Student: The target is the Sporulation and cell division repeat protein from Enterobacterales: MEPPKPKVEAPPAPKPEPKPVVEEKAAPTGKAYVVQLGALKNADKVNEIVGKLRGAGYRVYTSPSTPVQGKITRILVGPDASKDKLKGSLGELKQLSGLSGVVMGYTPN

The starting nanobody, numbered sequentially, is: QVQLQESGGGLVQAGGSLRLSCAASRSIRNISIWNWYRQPPGMQRELVATIDSDGLILYADSVKGRFTISRDRARNTVYLQMNSLKPEDTGVYYCNALYDYGDSGDIYQYWGQGTQVTVSS

Predicted starting complex, target first:
């Protein structure tokens, strides 16, 4: 007796358009935060950490955007409008990456 | 051998401005990250501002909008322009630079001696 096969023919329809023009206030665009998680020269390790963090659902990017072996690459988590949310994530970020991060203000250009 | 020397600290009234400078004693072509830290009285050192060679700039939330970090590669100098100063900005300000050697695996750090900033109310 075999379990039934999965039935993944069609992906779910995308959704929705915009809701509500009744929003009174847009999210603040000039205030954003990131976690500066760490700096490494090992490009493979950077890519491994980025992969783990993204797999756990974090928005992660690097500066420079392409890690180069032997060059310093910074790993950043965010941006996010909520400083408290990022601070609450520091423990899990440390467990996943081995790095202790610091929350910093990010000013988009 | 790289040495960093801060200058521009001093006593200033609240609302005033200061410009800190950090000069390297040698060419700094390989400095990837410049940092400004500060240590308020009786507190631990905290990161204030950072700039890297790709142009990423970050500020501590407490100084964002008031402080500006910049660099002059030709002069081997990084600056911190501090406007709208508050008494809580009082502390010793340290310049810090992270240096790479290609594939060595080590990230070298250089620290300045610190410059005192005192903001009176």
């Amino acid at each position: 007796m075999e379990p039934p096969k999965p039935k993944v023919e069609a992906p779910p329809a995308p959704k929705p358009e915009p809701k509500p023009v009744v929003e009174e206030k847009a999210a603040p665009t000039g205030k954003a935060y990131v976690v500066q998680l760490g700096a490494l020269k090992n490009a493979d390790k950077v890519n491994e950490i980025v992969g783990k963090l993204r797999g756990a659902g974090y928005r992660v990017y690097t500066s420079p955007s392409t890690p180069v072996q032997g060059k310093i690459t910074r790993i950043l988590v965010g941006p996010d409008a909520s400083k408290d949310k990022l601070k609450g994530s520091l423990g899990e970020l440390k467990q996943l990456s081995g790095l202790s991060g610091v929350v910093m203000g990010y000013t988009p250009n | 051998q790289v040495q960093l020397q801060e200058s521009g600290g001093g006593l200033v009234q609240a609302g005033g401005s200061l410009r800190l400078s950090c000069a390297a004693s040698r060419s700094i072509r390989n400095i990837s990250i410049w940092n400004w830290y500060r240590q308020p009285p009786g507190m631990q050192r905290e990161l204030v501002a950072t700039i890297d060679s790709d142009g990423l700039i970050l500020y501590a939330d407490s100084v964002k909008g008031r402080f500006t970090i910049s660099r002059d590669r030709a002069r081997n100098t990084v600056y911190l322009q501090m406007n709208s100063l508050k008494p809580e900005d009082t502390g010793v300000y340290y310049c810090n630079a992270l240096y790479d050697y290609g594939d060595s695996g080590d990230i070298y750090q250089y620290w300045g001696q610190g410059t005192q900033v005192t903001v009176s109310s």

Where do they meet?

Tutor: The binder's CDR2 and nearby framework lie against target strands carrying Val34, Arg74, Leu76, Met104 and Tyr106. CDR1 and CDR3 meet the target's Ile72, with CDR3 also reaching Ala39 and Lys41. All structures and binding effects here are computed, and none has been tested experimentally. The best design so far is our reference.

Student: In CDR3, Ile107 rests against the target's Ala39, Lys41 and Ile72. Where does Ile107Phe rank?

Tutor: Far below the reference in predicted binding. No reliable pose emerges, perhaps because the ring is too bulky for that spot.

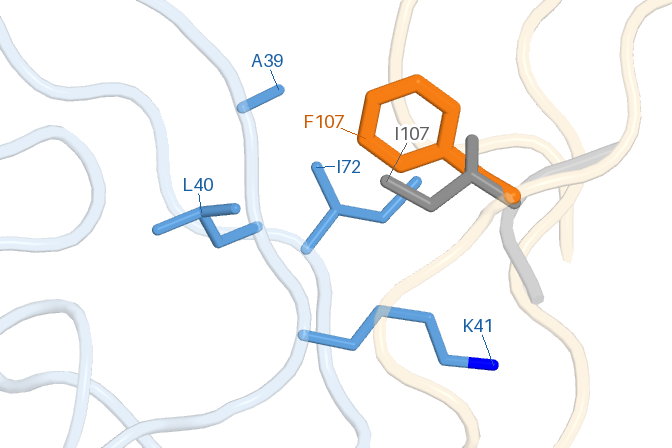
Ile107Phe overlaid on the reference pose near target Ala39, Lys41 and Ile72, with the old side chain gray, the new one orange and target residues blue. In every panel, a dashed line is a polar contact in that particular model; the discussion ignores those that don't recur across predictions.

Student: Ile33 in CDR1 leans on the target's Arg74. Does Ile33Glu gain or lose affinity?

Tutor: It is predicted to lose a great deal, and its placement becomes uncertain. Pairing an acid with arginine looks attractive, but nonpolar contact with the arginine's stem may matter more here.

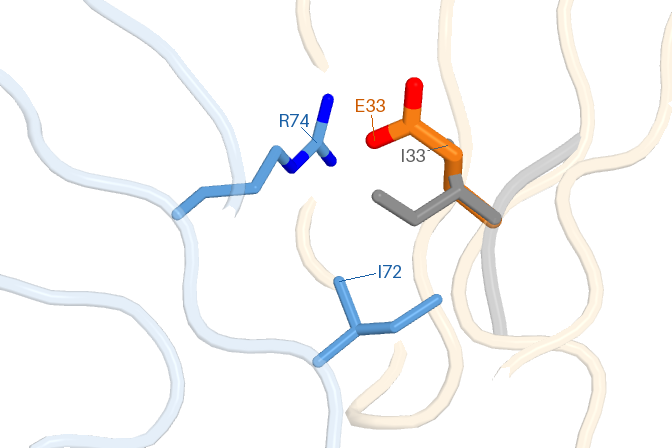
Ile33Glu overlaid on the reference pose, with target Ile72 and Arg74.

Student: Does Ile33Tyr, at the same contact with Arg74, make the binder stick better?

Tutor: No, modelled binding is much worse, without a dependable pose. Both results suggest this position suits a compact aliphatic side chain.

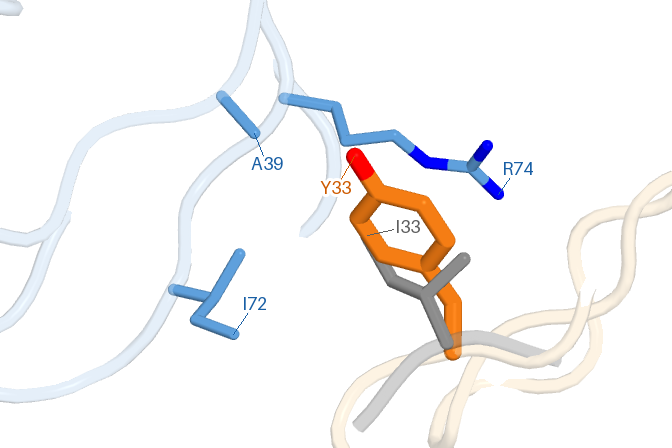
Ile33Tyr overlaid on the reference pose, with target Ala39, Ile72 and Arg74.

Student: Leu58 in CDR2 sits on the target's Val34, Met104 and Tyr106. With Leu58Tyr, is the hold any different?

Tutor: Yes, the expected hold is far weaker, and no convincing complex forms. This hydrophobic patch may lack room for a rigid ring and its hydroxyl.

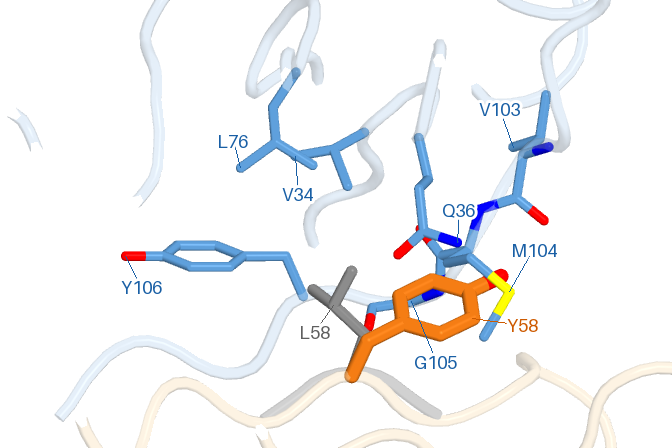
Leu58Tyr overlaid on the reference pose, with target Val34, Met104 and Tyr106.

Student: Nearby, Leu56 contacts the target's Ser63, Leu76 and Tyr106. Is binding impaired by Leu56Tyr?

Tutor: Yes, severely in the prediction, with no trustworthy pose. Leucine probably fits against these strands in a way the longer, flatter tyrosine cannot.

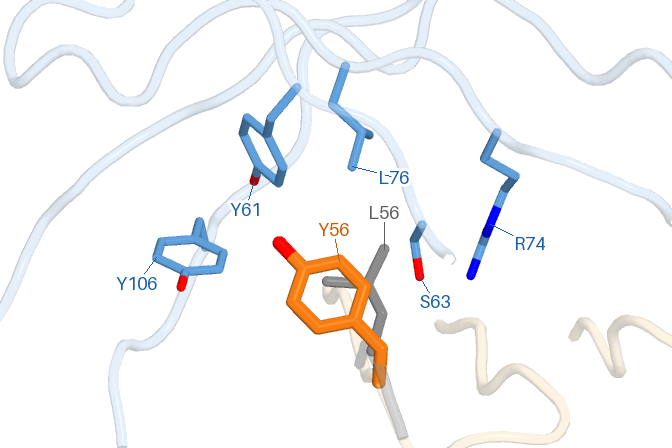
Leu56Tyr overlaid on the reference pose, with target Ser63, Leu76 and Tyr106.

Student: Asp100 in CDR3 touches the target's Ile72. Would you expect Asp100Gln to loosen the hold?

Tutor: Yes, the predicted hold loosens greatly and the pose is uncertain. Glutamine adds length and removes a negative charge near target lysines, and either could matter.

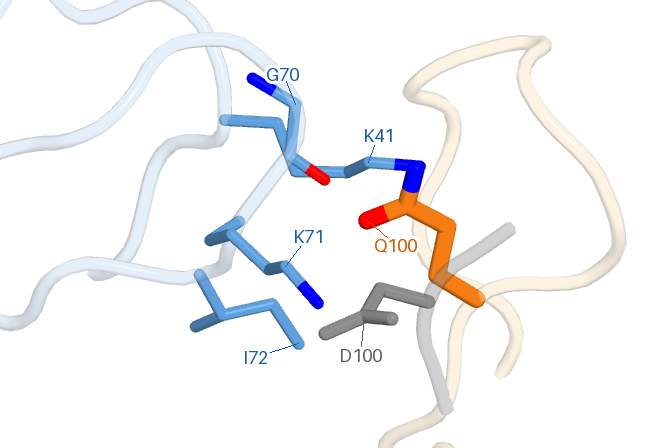
Asp100Gln overlaid on the reference pose, with target Lys41, Lys71 and Ile72.

Student: Back to Ile107, against the target's Ala39, Lys41 and Ile72. How does Ile107Val rank?

Tutor: Below the reference in computed binding. Valine keeps Lys41 and Ile72 but no longer reaches Ala39, so isoleucine's extra carbon seems to fill useful space.

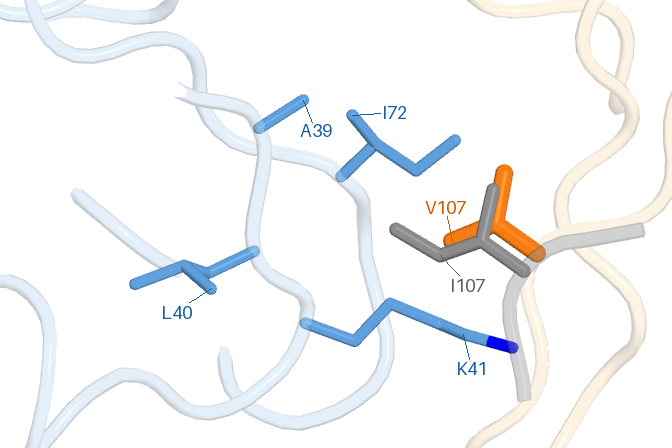
Ile107Val, with target Ala39, Lys41 and Ile72.

Student: Does Leu58Ala gain or lose affinity, given leucine's place on the target's Val34, Met104 and Tyr106?

Tutor: The prediction is a large loss, with no settled pose. Alanine presumably leaves the patch uncovered, so shrinking this residue serves no better than enlarging it.

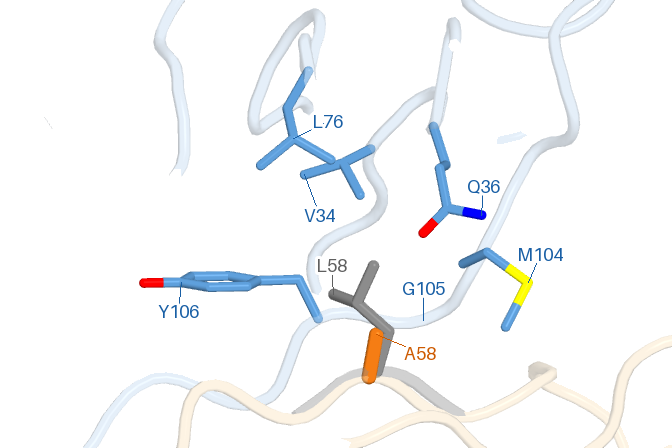
Leu58Ala overlaid on the reference pose, with target Val34, Met104 and Tyr106.

Student: Asp100 lies beside the target's hydrophobic Ile72. Does Asp100Met improve binding?

Tutor: No, predicted binding is far worse, and the binder cannot be placed reliably. Two longer, neutral replacements now point to aspartate's short reach, its charge, or both.

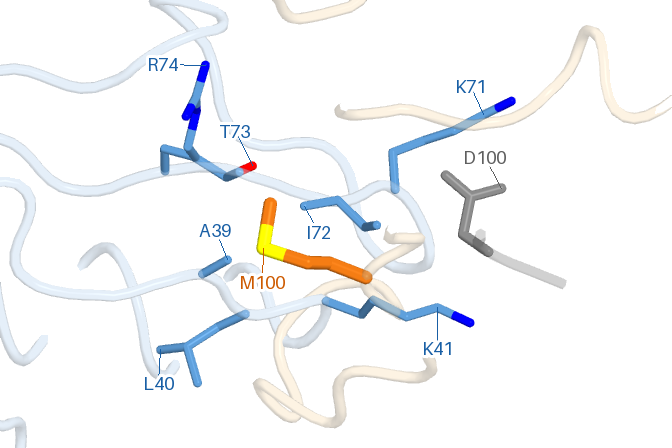
Asp100Met overlaid on the reference pose, with target Lys41, Lys71 and Ile72.

Student: If Ile107Thr goes in against the target's Ala39, Lys41 and Ile72, does the hold differ?

Tutor: Yes, the modelled hold weakens, and the pose is doubtful. Threonine is valine-sized but polar. With phenylalanine and valine also falling short, the spot appears to favor isoleucine's size and nonpolar character.

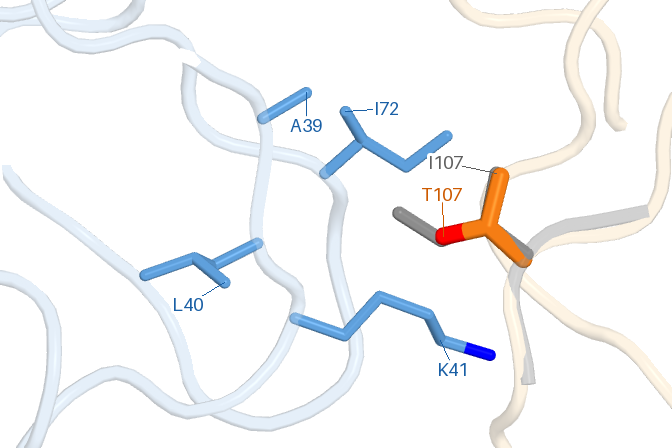
Ile107Thr overlaid on the reference pose, with target Ala39, Lys41 and Ile72.

Student: The binder's Gly105, in CDR3, only grazes the target's Lys41. Is binding impaired by Gly105Leu?

Tutor: Not at all; predicted binding is enhanced, and this design becomes the reference. Leucine packs against Lys41, probably using the lysine's hydrocarbon stem, which glycine has no side chain to cover.

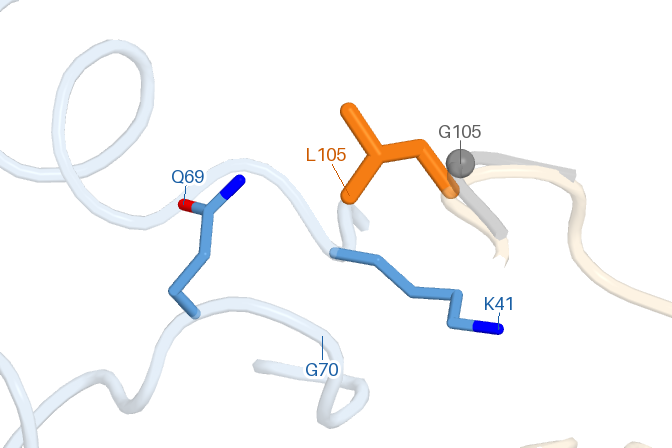
Gly105Leu, with target Lys41, Gln69 and Gly70.

Student: Tyr99 in CDR3 just brushes the target's Lys41 and Ile72. Would Tyr99Ser, added to Gly105Leu, loosen the hold?

Tutor: No, it is predicted to tighten it greatly, and the new reference carries both changes. Serine itself makes only faint contact with Ile72, but the binder's Asp100 gains a backbone hydrogen bond to Lys41. Removing the ring may let the loop settle more closely.

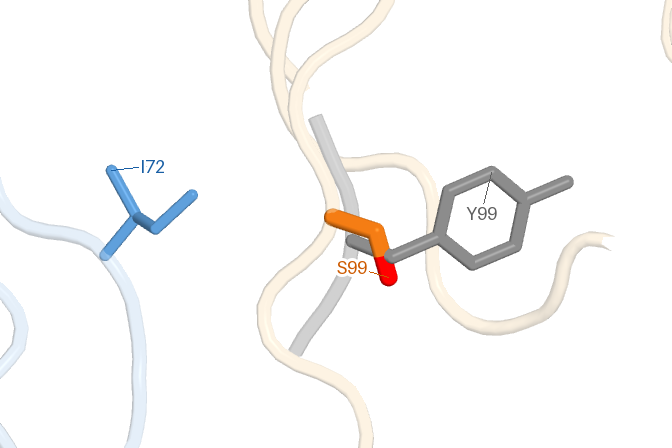
Tyr99Ser, with target Ile72.

Student: Asp52 in CDR2 hydrogen-bonds to the target's Ser63 and lies against Arg74, forming a salt bridge. Where does Asp52Asn rank?

Tutor: Below the reference in predicted binding. Asparagine hydrogen-bonds to both residues, but the salt bridge goes. The pose shifts, and the binder's Asp54 trades contact with target Pro64 for a hydrogen bond to Ser63. Neutral bonds apparently do not replace the charge pair.

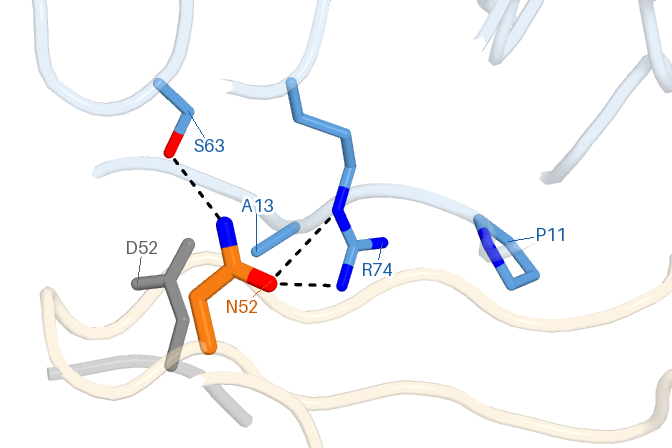
Asp52Asn, with target Ser63 and Arg74.

Student: Gly102 in CDR3 makes glancing contact with the target's Lys41. Does Gly102Arg gain or lose affinity?

Tutor: Computed affinity drops sharply, with no credible pose. Arginine might be repelled by nearby target lysines, or the loop may need glycine's flexibility.

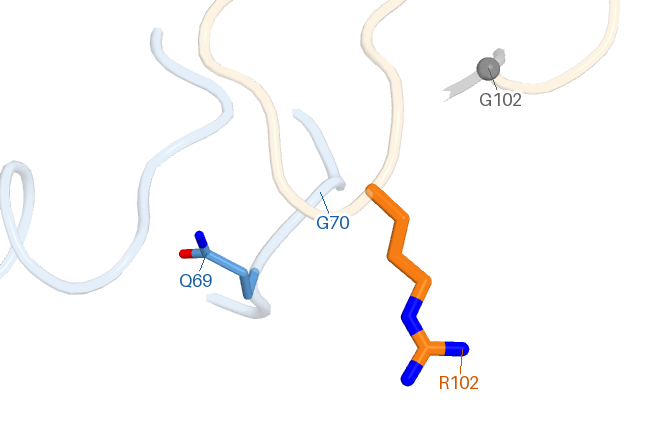
Gly102Arg overlaid on the reference pose, with target Gln69 and Gly70.

Student: Asn30 in CDR1 skims the target's Lys71. Does Asn30Lys make the binder stick better?

Tutor: No, predicted binding stays roughly where it is, and the reference stands. The new lysine finds no lasting contact, suggesting a peripheral position. Elsewhere, the binder's Leu105 picks up target Gln69, while Asp100 loses packing against Lys41 and Ile72.

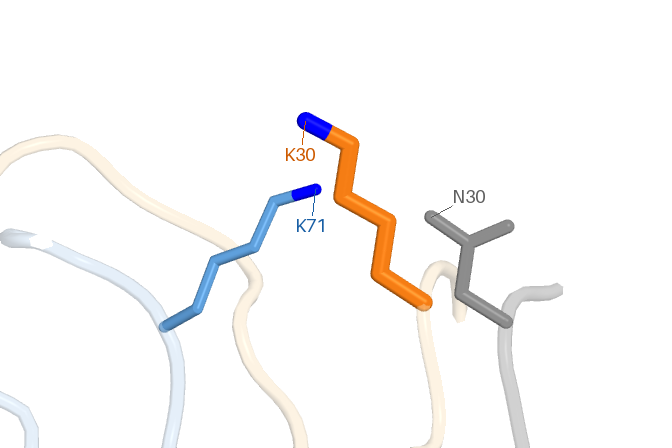
Asn30Lys, with target Lys71.

Student: Ile51 in CDR2 hardly meets the target's Arg74. With Ile51Phe, is the hold any different?

Tutor: Yes, the modelled hold is much weaker. Phenylalanine's contact with Arg74 is equally faint, but the pose moves: the binder's Asp100 and Leu105 lose packing on target Lys41, and Leu105 also leaves Asn42. The local contact does not explain this; the ring may disturb the nanobody's own packing.

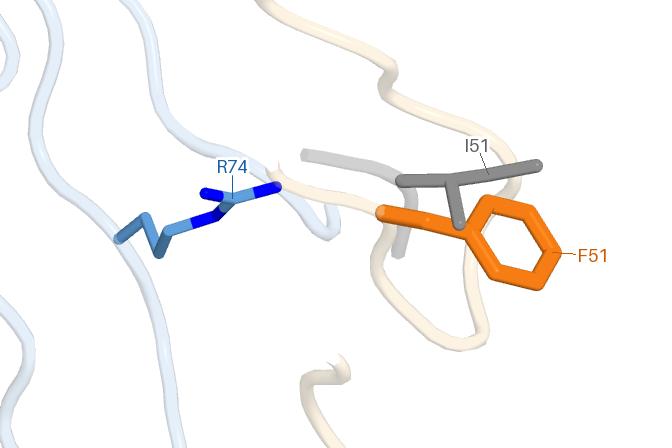
Ile51Phe, with target Arg74.

Student: Leu58 now covers the target's Val34, Gln36, Met104 and Tyr106. Is binding impaired by Leu58Val?

Tutor: Yes, heavily in the prediction, and no firm pose remains. Valine is hydrophobic but shorter and differently branched. Taken with tyrosine and alanine, this suggests the patch needs leucine's reach and shape.

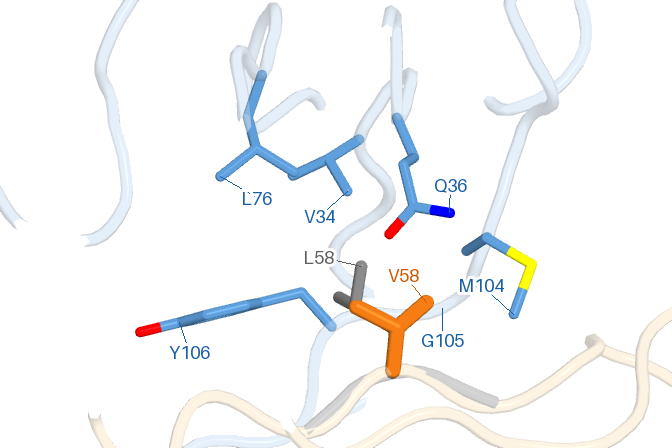
Leu58Val overlaid on the reference pose, with target Val34, Gln36, Met104 and Tyr106.

Student: Which design is best overall?

Tutor: The one carrying Tyr99Ser and Gly105Leu. It has a confidently modelled interface and is predicted to bind far better than the start. Its sequence is: QVQLQESGGGLVQAGGSLRLSCAASRSIRNISIWNWYRQPPGMQRELVATIDSDGLILYADSVKGRFTISRDRARNTVYLQMNSLKPEDTGVYYCNALSDYGDSLDIYQYWGQGTQVTVSS

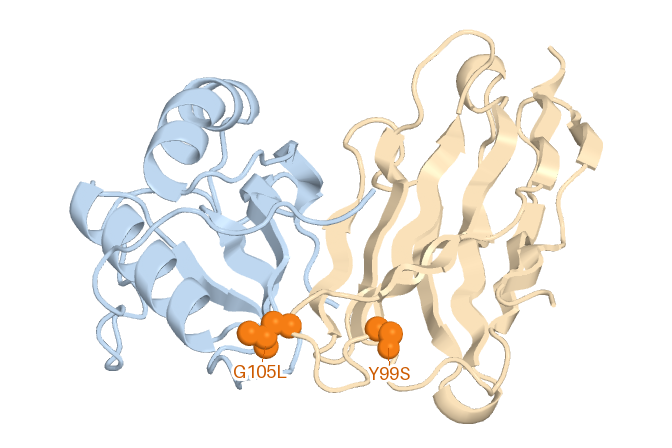
The final complex, with the target pale blue, the binder pale orange and the side chains that differ from the start as orange spheres.

Student: So what does this target want from a binder?

Tutor: The predictions favor closely fitted aliphatic side chains: Leu58 on the target's Val34, Met104 and Tyr106, Leu56 on its Leu76, Ile33 on its Ile72 and Arg74, and Ile107 among its Ala39, Leu40, Lys41 and Ile72. They also favor aspartate at binder position 52, paired with target Arg74, and at 100, beside target Lys41 and Ile72. Around Lys41, CDR3 does best with a small serine at 99 and leucine at 105.

The model also retains contacts that no change probes, including a backbone hydrogen bond from binder Tyr59 to target Gly105 and a salt bridge from binder Asp61 to target Lys83.

The predictions disfavor aromatic rings at binder positions 33, 51, 56, 58, 99 and 107, smaller residues at 58 or 107, neutral replacements for Asp52 or Asp100, glutamate at 33 and arginine at 102.